Interviewer: The target is an ABC transporter from Pseudomonadota, possibly just one domain of it: MVFQLINANLGYKQSSVLTNISLKINSGERVALVGESGAGKSTLLSAFQSQMKNKAALIPQDLGLVNNLSVFHNIYIGRLNSYSSVYNLLNLAWPQRREVGKIKPLVERLGLVENLFKPTGELSGGQQQRTAICRALFQGGDAIIGDEPVSAVDKHMANLIMETLVEKFTTIVLAMHDVDLAIKFSTRIIGIKDSAICFDQSTMNLTRKDLDFLYKH

The starting design is a 90-residue minibinder: MRRVARIPKPETGIVIDFLRDGDVLDIEIRFPDDDDDPDKRAAFENRAEQFIAFIDVEGYDYTASAERDGDTITYTIRIDLSSRRLRRLQ

Predicted starting complex, target first:
Amino acid sequence: MVFQLINANLGYKQSSVLTNISLKINSGERVALVGESGAGKSTLLSAFQSQMKNKAALIPQDLGLVNNLSVFHNIYIGRLNSYSSVYNLLNLAWPQRREVGKIKPLVERLGLVENLFKPTGELSGGQQQRTAICRALFQGGDAIIGDEPVSAVDKHMANLIMETLVEKFTTIVLAMHDVDLAIKFSTRIIGIKDSAICFDQSTMNLTRKDLDFLYKH
Amino acid sequence: MRRVARIPKPETGIVIDFLRDGDVLDIEIRFPDDDDDPDKRAAFENRAEQFIAFIDVEGYDYTASAERDGDTITYTIRIDLSSRRLRRLQ
């Protein structure tokens, strides 16, 4: 078991309120949260993040990038806890060959190598999104939590990102806009409508039409 | 304080020194300001801001100062390494 909610009431100030939520996510599951914007996906995701704290890699909605730091240094932040303070500051001044060697394959795979030392504030939204994904990949670990991590990239890149996440993480919990990608890459779909969980099924034999009701008024 | 690293940047003339005494770490960013070139000055200021942004992510207590000695400007960041709080992504 990785995440569990038992009769939980979720919500805060500007978040959608979810009441009496019970669900369990086990290790090895790839879970997609789907539904219309504002239905409660981010609220539920925040609850999972709170339980996992620093045990899961995170792609937040605002991406959490430091705009005047390079792609390299934003990715490096994924492992600050793993290295000494002096080593971290040395890598800011002079990226060490060992660390460049670990980060470069990630940025090559996601098409960022030409921007490796460019400040992230100068990047397109899609490039910034891919930087945040590389940061999570560099951190590694068993689980990842992400809020619409493929919303700013084209379909080909979105498939590549999802393939990479499935390769690198045992447990995946993502809020996803693209239902077809969610079905393709997940083992389980949790559908949210009107501030409630209204769908929670394996993706085995699931089709896009089974989820159309989530998007109807 | 003992110098534990020196990183010269030949393209700009900036030199970055790391000096340490126990839990105190000084980062000295030295800039040759001998021709009053606004592009070089902007690069220097951007580099100092990058260090501050990174130190803020790690959550250190620090002080910063700038000092001119002849045609060299030195920006010093003094960090209390024992104060690290590490910011979490939220």
């Amino acid at each position: 078991m990785v995440f569990q909610l038992i009769n939980a009431n979720l919500g805060y100030k500007q978040s959608s309120v979810l009441t009496n939520i019970s669900l369990k996510i086990n290790s090895g599951e790839r879970v997609a949260l789907v539904g219309e914007s504002g239905a409660g996906k981010s609220t539920l995701l925040s609850a999972f993040q709170s339980q996992m704290k620093n045990k899961a890699a995170l792609i937040p909605q605002d991406l959490g990038l430091v705009n005047n730091l390079s792609v390299f240094h934003n990715i490096y932040i994924g492992r600050l806890n793993s290295y000494s303070s002096v080593y971290n500051l040395l890598n800011l001044a002079w990226p060490q060959r060992r660390e460049v060697g670990k980060i470069k394959p990630l940025v090559e795979r996601l098409g960022l190598v030409e921007n490796l030392f460019k400040p992230t504030g100068e990047l397109s939204g899609g490039q910034q999104q891919r930087t945040a994904i590389c940061r999570a990949l560099f951190q590694g670990g068993d689980a990842i939590i992400g809020d619409e991590p493929v919303s700013a990239v084209d379909k080909h890149m979105a498939n590549l990102i999802m393939e990479t996440l499935v390769e690198k993480f045992t447990t995946i919990v993502l809020a996803m806009h693209d239902v077809d990608l969610a079905i393709k890459f997940s083992t389980r779909i949790i559908g949210i409508k009107d501030s409630a969980i209204c769908f929670d099924q394996s993706t085995m034999n699931l089709t896009r039409k089974d989820l159309d009701f989530l998007y109807k008024h | 304080m003992r110098r534990v690293a020196r990183i010269p940047k030949p393209e700009t003339g900036i030199v970055i020194d790391f000096l340490r005494d126990g839990d105190v770490l000084d980062i000295e960013i030295r800039f040759p300001d001998d021709d009053d070139d606004p592009d070089k000055r902007a690069a220097f200021e951007n580099r100092a801001e990058q260090f501050i942004a990174f130190i803020d992510v790690e959550g250190y207590d620090y002080t910063a100062s700038a000092e001119r000695d002849g045609d060299t400007i030195t920006y010093t960041i003094r960090i209390d390494l024992s104060s690290r709080r590490l910011r979490r992504l939220q």

Where do they meet?

Designer: On a mostly helical, hydrophobic patch of the target that includes L69, Y76, I77, L80, L89, L92, A93 and W94. The binder's first helix lies across it with F51, F54 and V57, while its strands add I7, I16, F18 and I27. The structures and binding effects here are all computed, and only experiments could confirm them.

Interviewer: Binder R88, in the second helix, grazes target N54. Is binding lost with R88M?

Designer: No, predicted binding is preserved. Methionine rests against target N54, but that contact seems to add little. The starting sequence remains the working design.

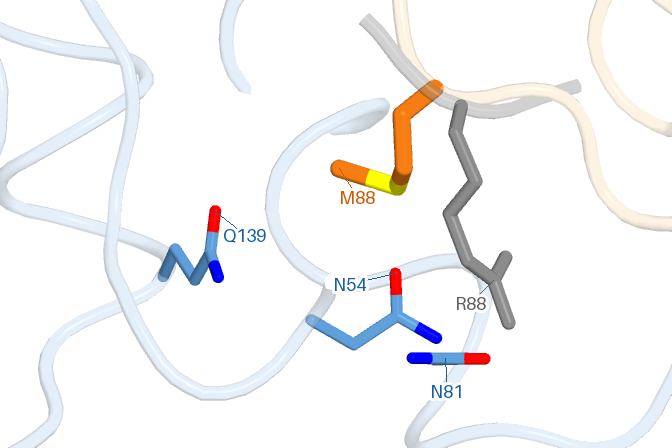
R88M near target N54, N81 and Q139, with the old side chain gray, the new one orange and target residues blue. Throughout, dashed lines are the polar contacts of just the one model drawn; only those that persist from model to model count as bonds in the text.

Interviewer: Binder A53, in the first helix, lightly brushes target V66 and N68. Give me a call on A53L: keep, cut, or indifferent?

Designer: Cut; predicted binding worsens sharply, and no reliable bound arrangement emerges. There is probably too little room for leucine.

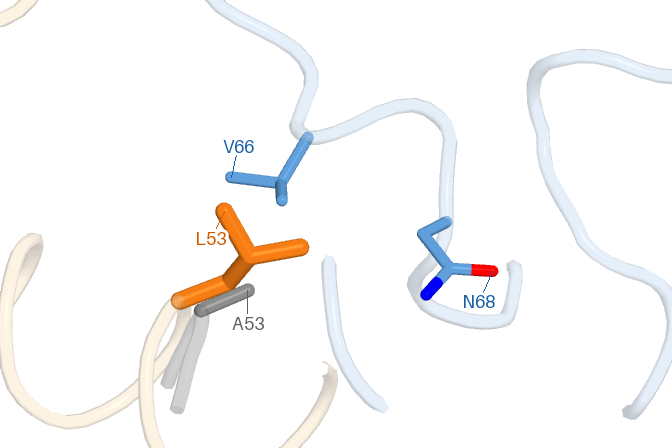
A53L beside target V66 and N68.

Interviewer: In the same helix, binder R47 hydrogen-bonds to the backbone of target L92 and A93, and binder E49 skims target N68. Does R47K/E49H hurt binding?

Designer: No, computed binding is essentially unchanged. Lysine makes no lasting contact, and histidine still only skims target N68. The arginine's bonds appear dispensable in this setting. Neither edit is kept.

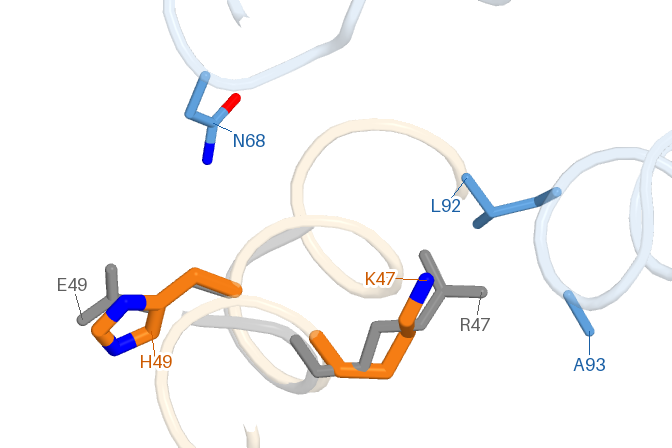
R47K/E49H with target N68, L92 and A93.

Interviewer: Binder I7, on the first strand, touches target W94. Binder E58, in the first helix, lies against target L80 and N88 and hydrogen-bonds to the latter. I'm deciding whether to order I7F/E58D. Does it bind better or worse than the working design?

Designer: Worse; predicted binding drops, so both edits go. The complex is too uncertain to read contacts from, and this design cannot separate the bulkier ring from the shorter acid.

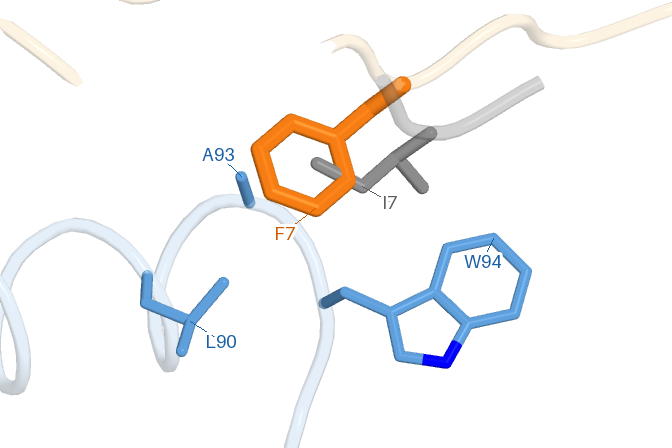
I7F with target L90, A93 and W94.

Interviewer: Take E58D alone, shortening the side chain that reaches target L80 and N88. Is binding lost?

Designer: Yes, modelled binding declines. Aspartate still meets target L80 but loses both packing and hydrogen bonding with N88, suggesting that reach matters here. Glutamate stays.

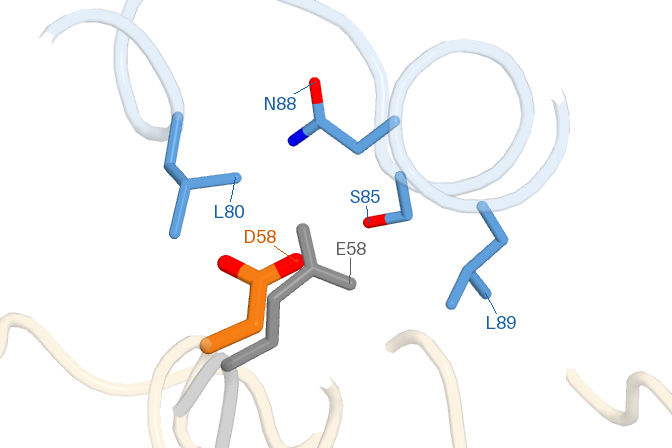
E58D among target L80, S85, N88 and L89.

Interviewer: Binder E49 grazes target N68, and binder R84, in the second helix, hydrogen-bonds to target S85 and the L80 backbone. Keep, cut, or indifferent on E49R/R84L?

Designer: Indifferent; predicted binding is flat, and the working design stands. The new arginine hardly reaches target N68, and leucine has no stable partner. Binder I55 gains contact with target L89, which may offset the lost bonds.

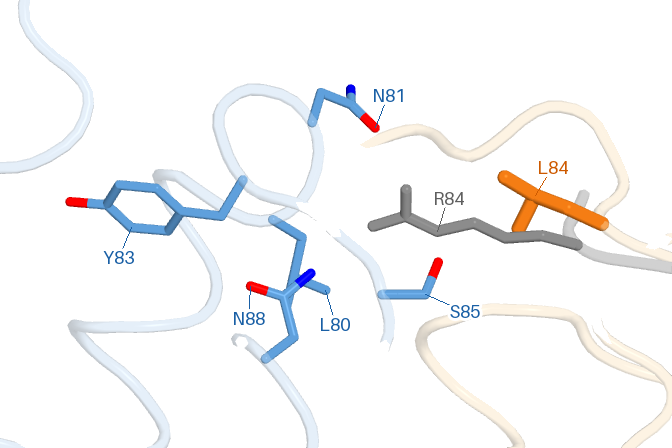
R84L with target L80, N81, Y83, S85 and N88.

Interviewer: Binder R20, on the second strand, just brushes target V86, while binder D36 sits in a loop without lasting target contact. Does R20K/D36G hurt binding?

Designer: No, it is predicted to help, and this becomes the working design. Lysine settles against target V86, plausibly through its hydrocarbon stem. Glycine makes no steady contact, though it might ease the loop's geometry. Either edit could be responsible.

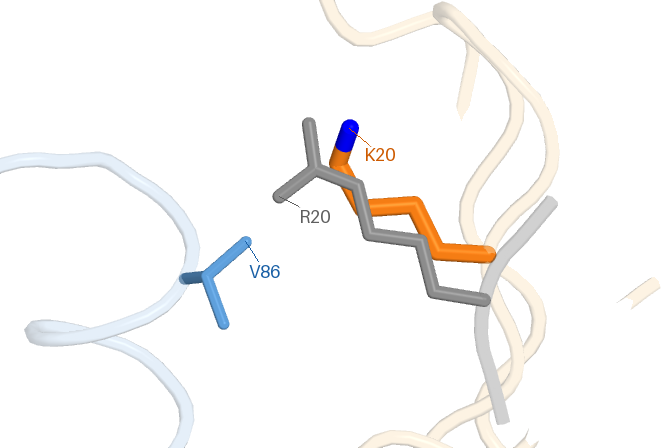
R20K beside target V86.

Interviewer: Binder I7 now touches target L90, A93 and W94. If I order I7V, should I expect better or worse binding?

Designer: Better; computed binding improves, and the edit is carried forward. Valine retains target A93 and W94 but gives up L90, while binder I55 picks up target L89. Trimming one carbon may let the surrounding surfaces fit more closely.

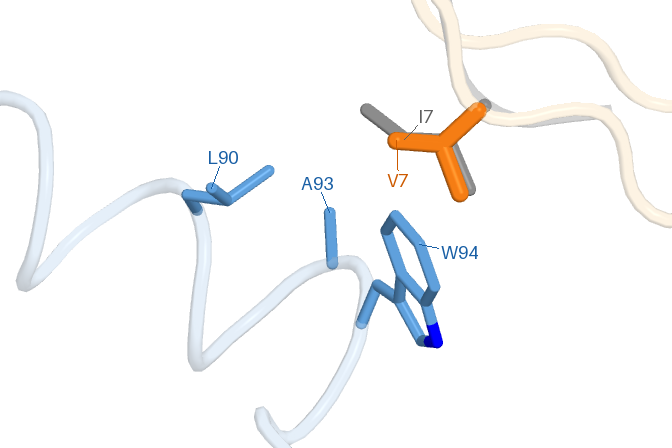
I7V with target L90, A93 and W94.

Interviewer: Binder F51, in the first helix, lies against target L92 and A93. Is binding lost with F51Y?

Designer: Yes, predicted binding declines steeply, so phenylalanine stays. Tyrosine touches the same residues, but binder R47 loses its backbone bonds to them, and binder I55 leaves target L89. The added hydroxyl probably fits this hydrophobic spot poorly and disturbs its neighbours.

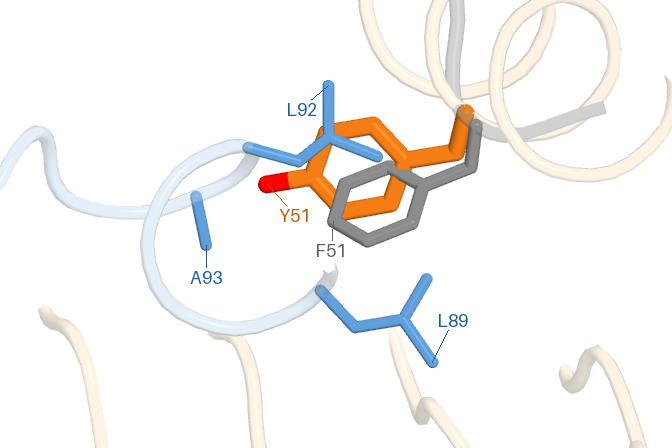
F51Y with target L89, L92 and A93.

Interviewer: Binder L25, on the third strand, skims target V86 and L89. Binder E58 touches target L80 and hydrogen-bonds to N88. What's your call on L25V/E58V?

Designer: Cut; modelled binding worsens. Binder V25 has no steady contact, and V58 keeps only target L80. Contacts shift elsewhere: among the gains, binder F54 reaches target H73, but binder V7, F18 and K20 lose target A93, L90 and V86, respectively. Either valine may be too short.

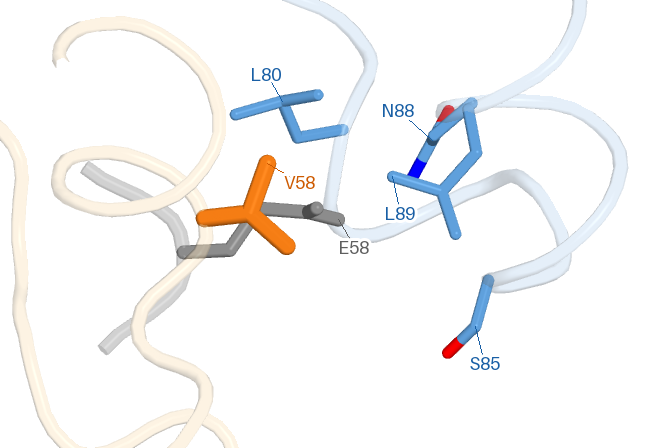
E58V among target L80, S85, N88 and L89.

Interviewer: Binder F51 rests on target L92 and A93, and binder V57, further along the helix, on target I77. Does F51Y/V57I hurt binding?

Designer: Yes, it hurts predicted binding badly, and both edits are dropped. Isoleucine adds target L80 and tyrosine keeps the ring's contacts, but binder R47 and I55 again lose their partners. The extra packing apparently cannot compensate for tyrosine.

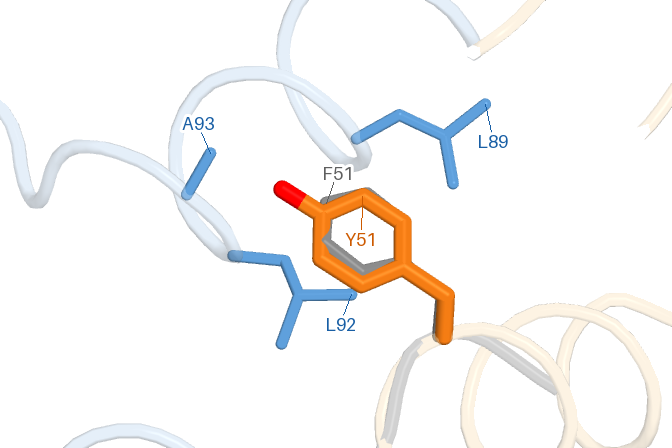
F51Y beside target L89, L92 and A93.

Interviewer: Binder A48, also in that helix, has no regular target contact. I'm considering ordering A48V/F51Y, which again alters the ring on target L92 and A93. Better or worse?

Designer: Worse; expected binding drops, so neither is adopted. Valine finds no partner. Tyrosine keeps the packing and even hydrogen-bonds to the target A93 backbone, yet the same binder R47 and I55 contacts disappear. The new bond seems not to repay the disturbance.

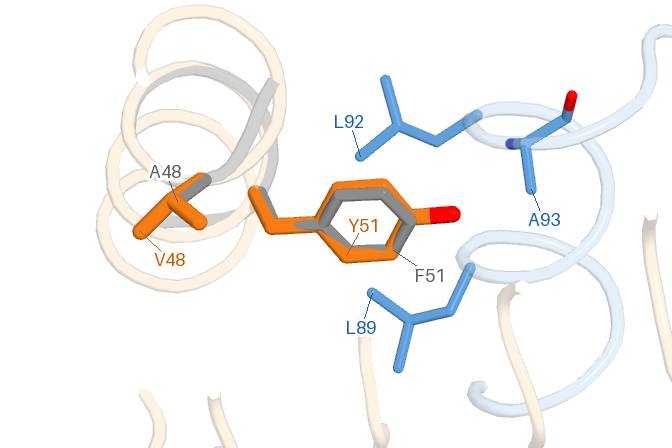
A48V/F51Y with target L89, L92 and A93.

Interviewer: Back to binder E58, touching target L80 and hydrogen-bonded to N88. Is binding lost with E58M?

Designer: No, the prediction is a gain, and E58M joins the working design. Methionine lies against target L80, S85, N88 and L89, although binder K9 loses its backbone bond to target A93 and binder K20 leaves target V86. A long, flexible, nonpolar chain probably fills space that aspartate and valine cannot reach, without placing a charge among leucines.

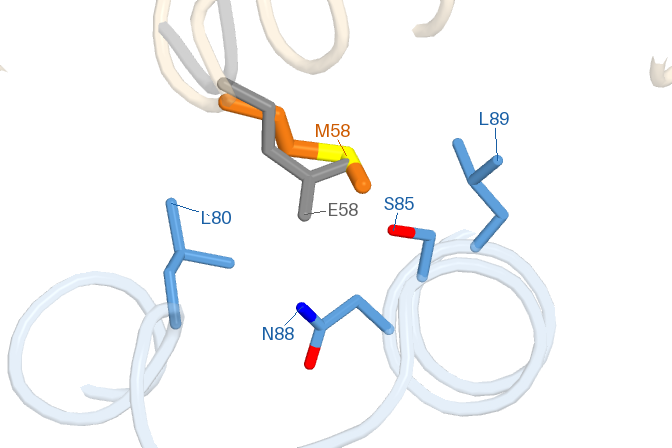
E58M among target L80, S85, N88 and L89.

Interviewer: Binder R84 now hydrogen-bonds to target N81. Keep, cut, or indifferent on R84F?

Designer: Cut; predicted binding worsens. Phenylalanine merely grazes target N81 and cannot replace that bond. Since leucine is tolerated in the earlier E49R/R84L design, the cost may reflect the ring's shape or the changed surroundings as well.

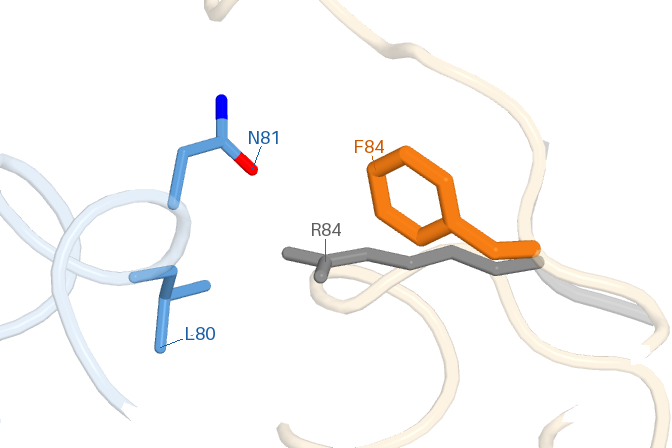
R84F near target L80 and N81.

Interviewer: With M58 in place, binder F51 still contacts target L92 and A93. Does F51Y hurt binding here?

Designer: Yes, it hurts computed binding and is left out. Tyrosine holds those contacts, binder K9 regains its bond and binder F54 reaches target H73. However, binder L25, I27 and R47 lose target V86, L89 and L92, respectively. Again the hydroxyl appears to unsettle the wider fit.

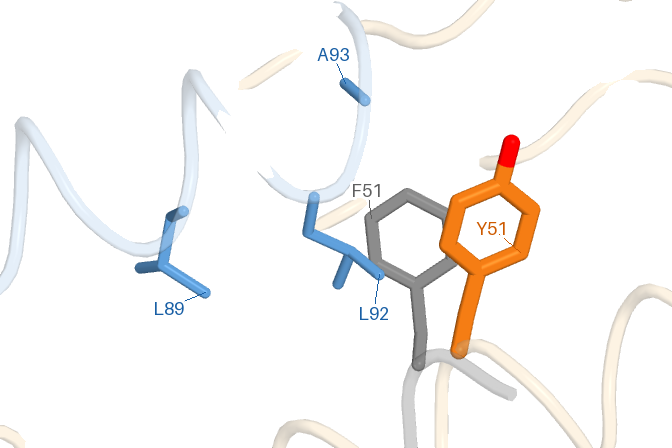
F51Y alongside target L89, L92 and A93.

Interviewer: Binder Y60, in a loop, touches and hydrogen-bonds to target S85. Binder D80, on the fifth strand, has no steady target contact. Would an order of Y60F/D80N bind better or worse?

Designer: Better; predicted binding improves, and both edits are kept. Phenylalanine stays against target S85 without the hydrogen bond, asparagine has no lasting partner, and binder K9 recovers its bond to the target A93 backbone. Removing either the hydroxyl or the charge could help; the contacts don't settle which.

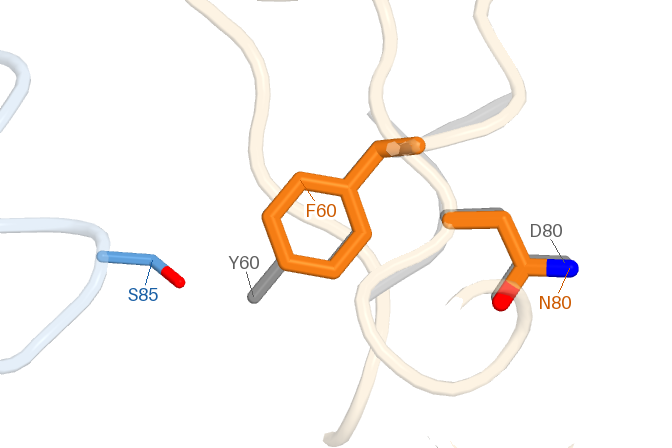
Y60F/D80N with target S85.

Interviewer: Binder V7 sits against target A93 and W94. Is binding lost with V7I, restoring the starting residue?

Designer: Yes, modelled binding declines, so valine stays. Isoleucine meets target L90 and W94 but not A93. Binder R47 loses its bond to target A93, and binder F54 loses target I77 and L89. This supports the idea that extra bulk here shifts the binder's seating.

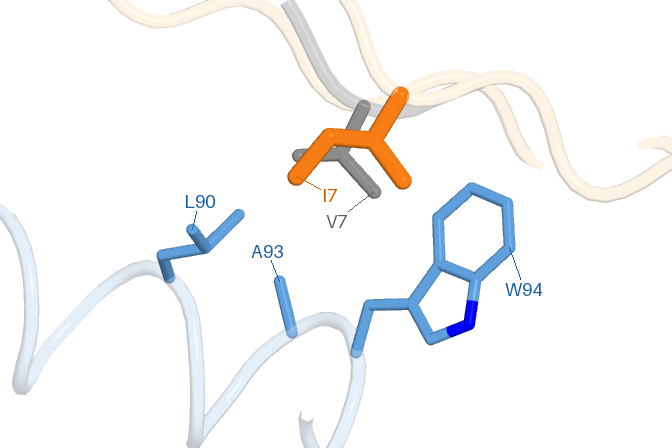
V7I with target L90, A93 and W94.

Interviewer: Binder K9, on the first strand, hydrogen-bonds to the target A93 backbone, while binder R88 now has no stable contact. What's your call on K9L/R88L?

Designer: Cut; predicted binding worsens greatly. Binder L9 only brushes target A93 and W94, and binder L88 finds no partner. Despite some new packing elsewhere, binder V7 loses target A93 and binder R47 loses its backbone bonds. That points toward K9L, but the edit isn't isolated, and E58M shows that losing the lysine's bond need not be costly.

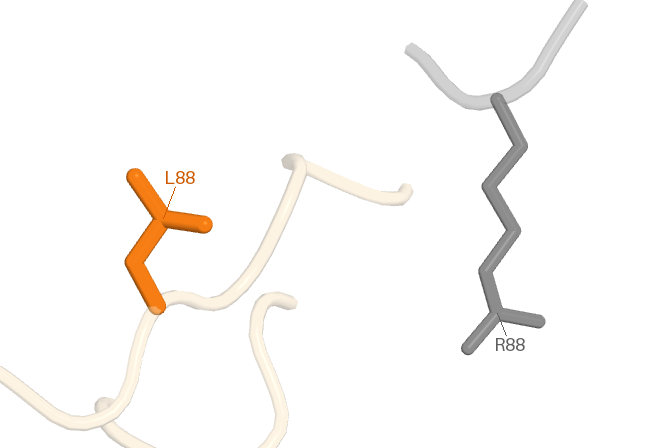
R88L, with the old binder laid onto the new pose and no target residue near enough to draw.

Interviewer: Which design comes out best overall?

Designer: The one carrying I7V/R20K/D36G/E58M/Y60F/D80N. It is predicted to bind far better than the start, with a confidently modelled interface. Its sequence is: MRRVARVPKPETGIVIDFLKDGDVLDIEIRFPDDDGDPDKRAAFENRAEQFIAFIDVMGFDYTASAERDGDTITYTIRINLSSRRLRRLQ

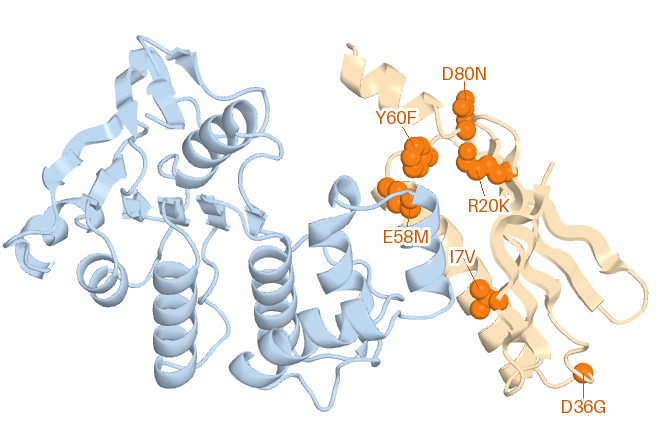
The whole final complex, with the target pale blue, the binder pale orange and side chains that differ from the start as orange spheres.

Interviewer: What does this target want from a binder?

Designer: The predictions favor a closely fitted hydrophobic face. Binder F54 is central, spanning target L69, Y76, I77, L80, N88, L89 and L92, with support from binder I16, F18, L25, I27, I55 and V57. Those roles are inferred mainly from contacts. The edits favor phenylalanine at binder position 51, a long nonpolar methionine at 58, compact valine at 7 and small alanine at 53. Phenylalanine at 60 and lysine at 20 are supported only as parts of paired edits.

Around that face, binder K9, R47 and Q50 offer hydrogen bonds to the target backbone at A93, L92 and N68, though individual bonds can be expendable. On the binder, the predictions argue against tyrosine at 51, extra bulk at 7 or 53, short side chains at 58, phenylalanine at 84 and, less certainly, leucine at 9.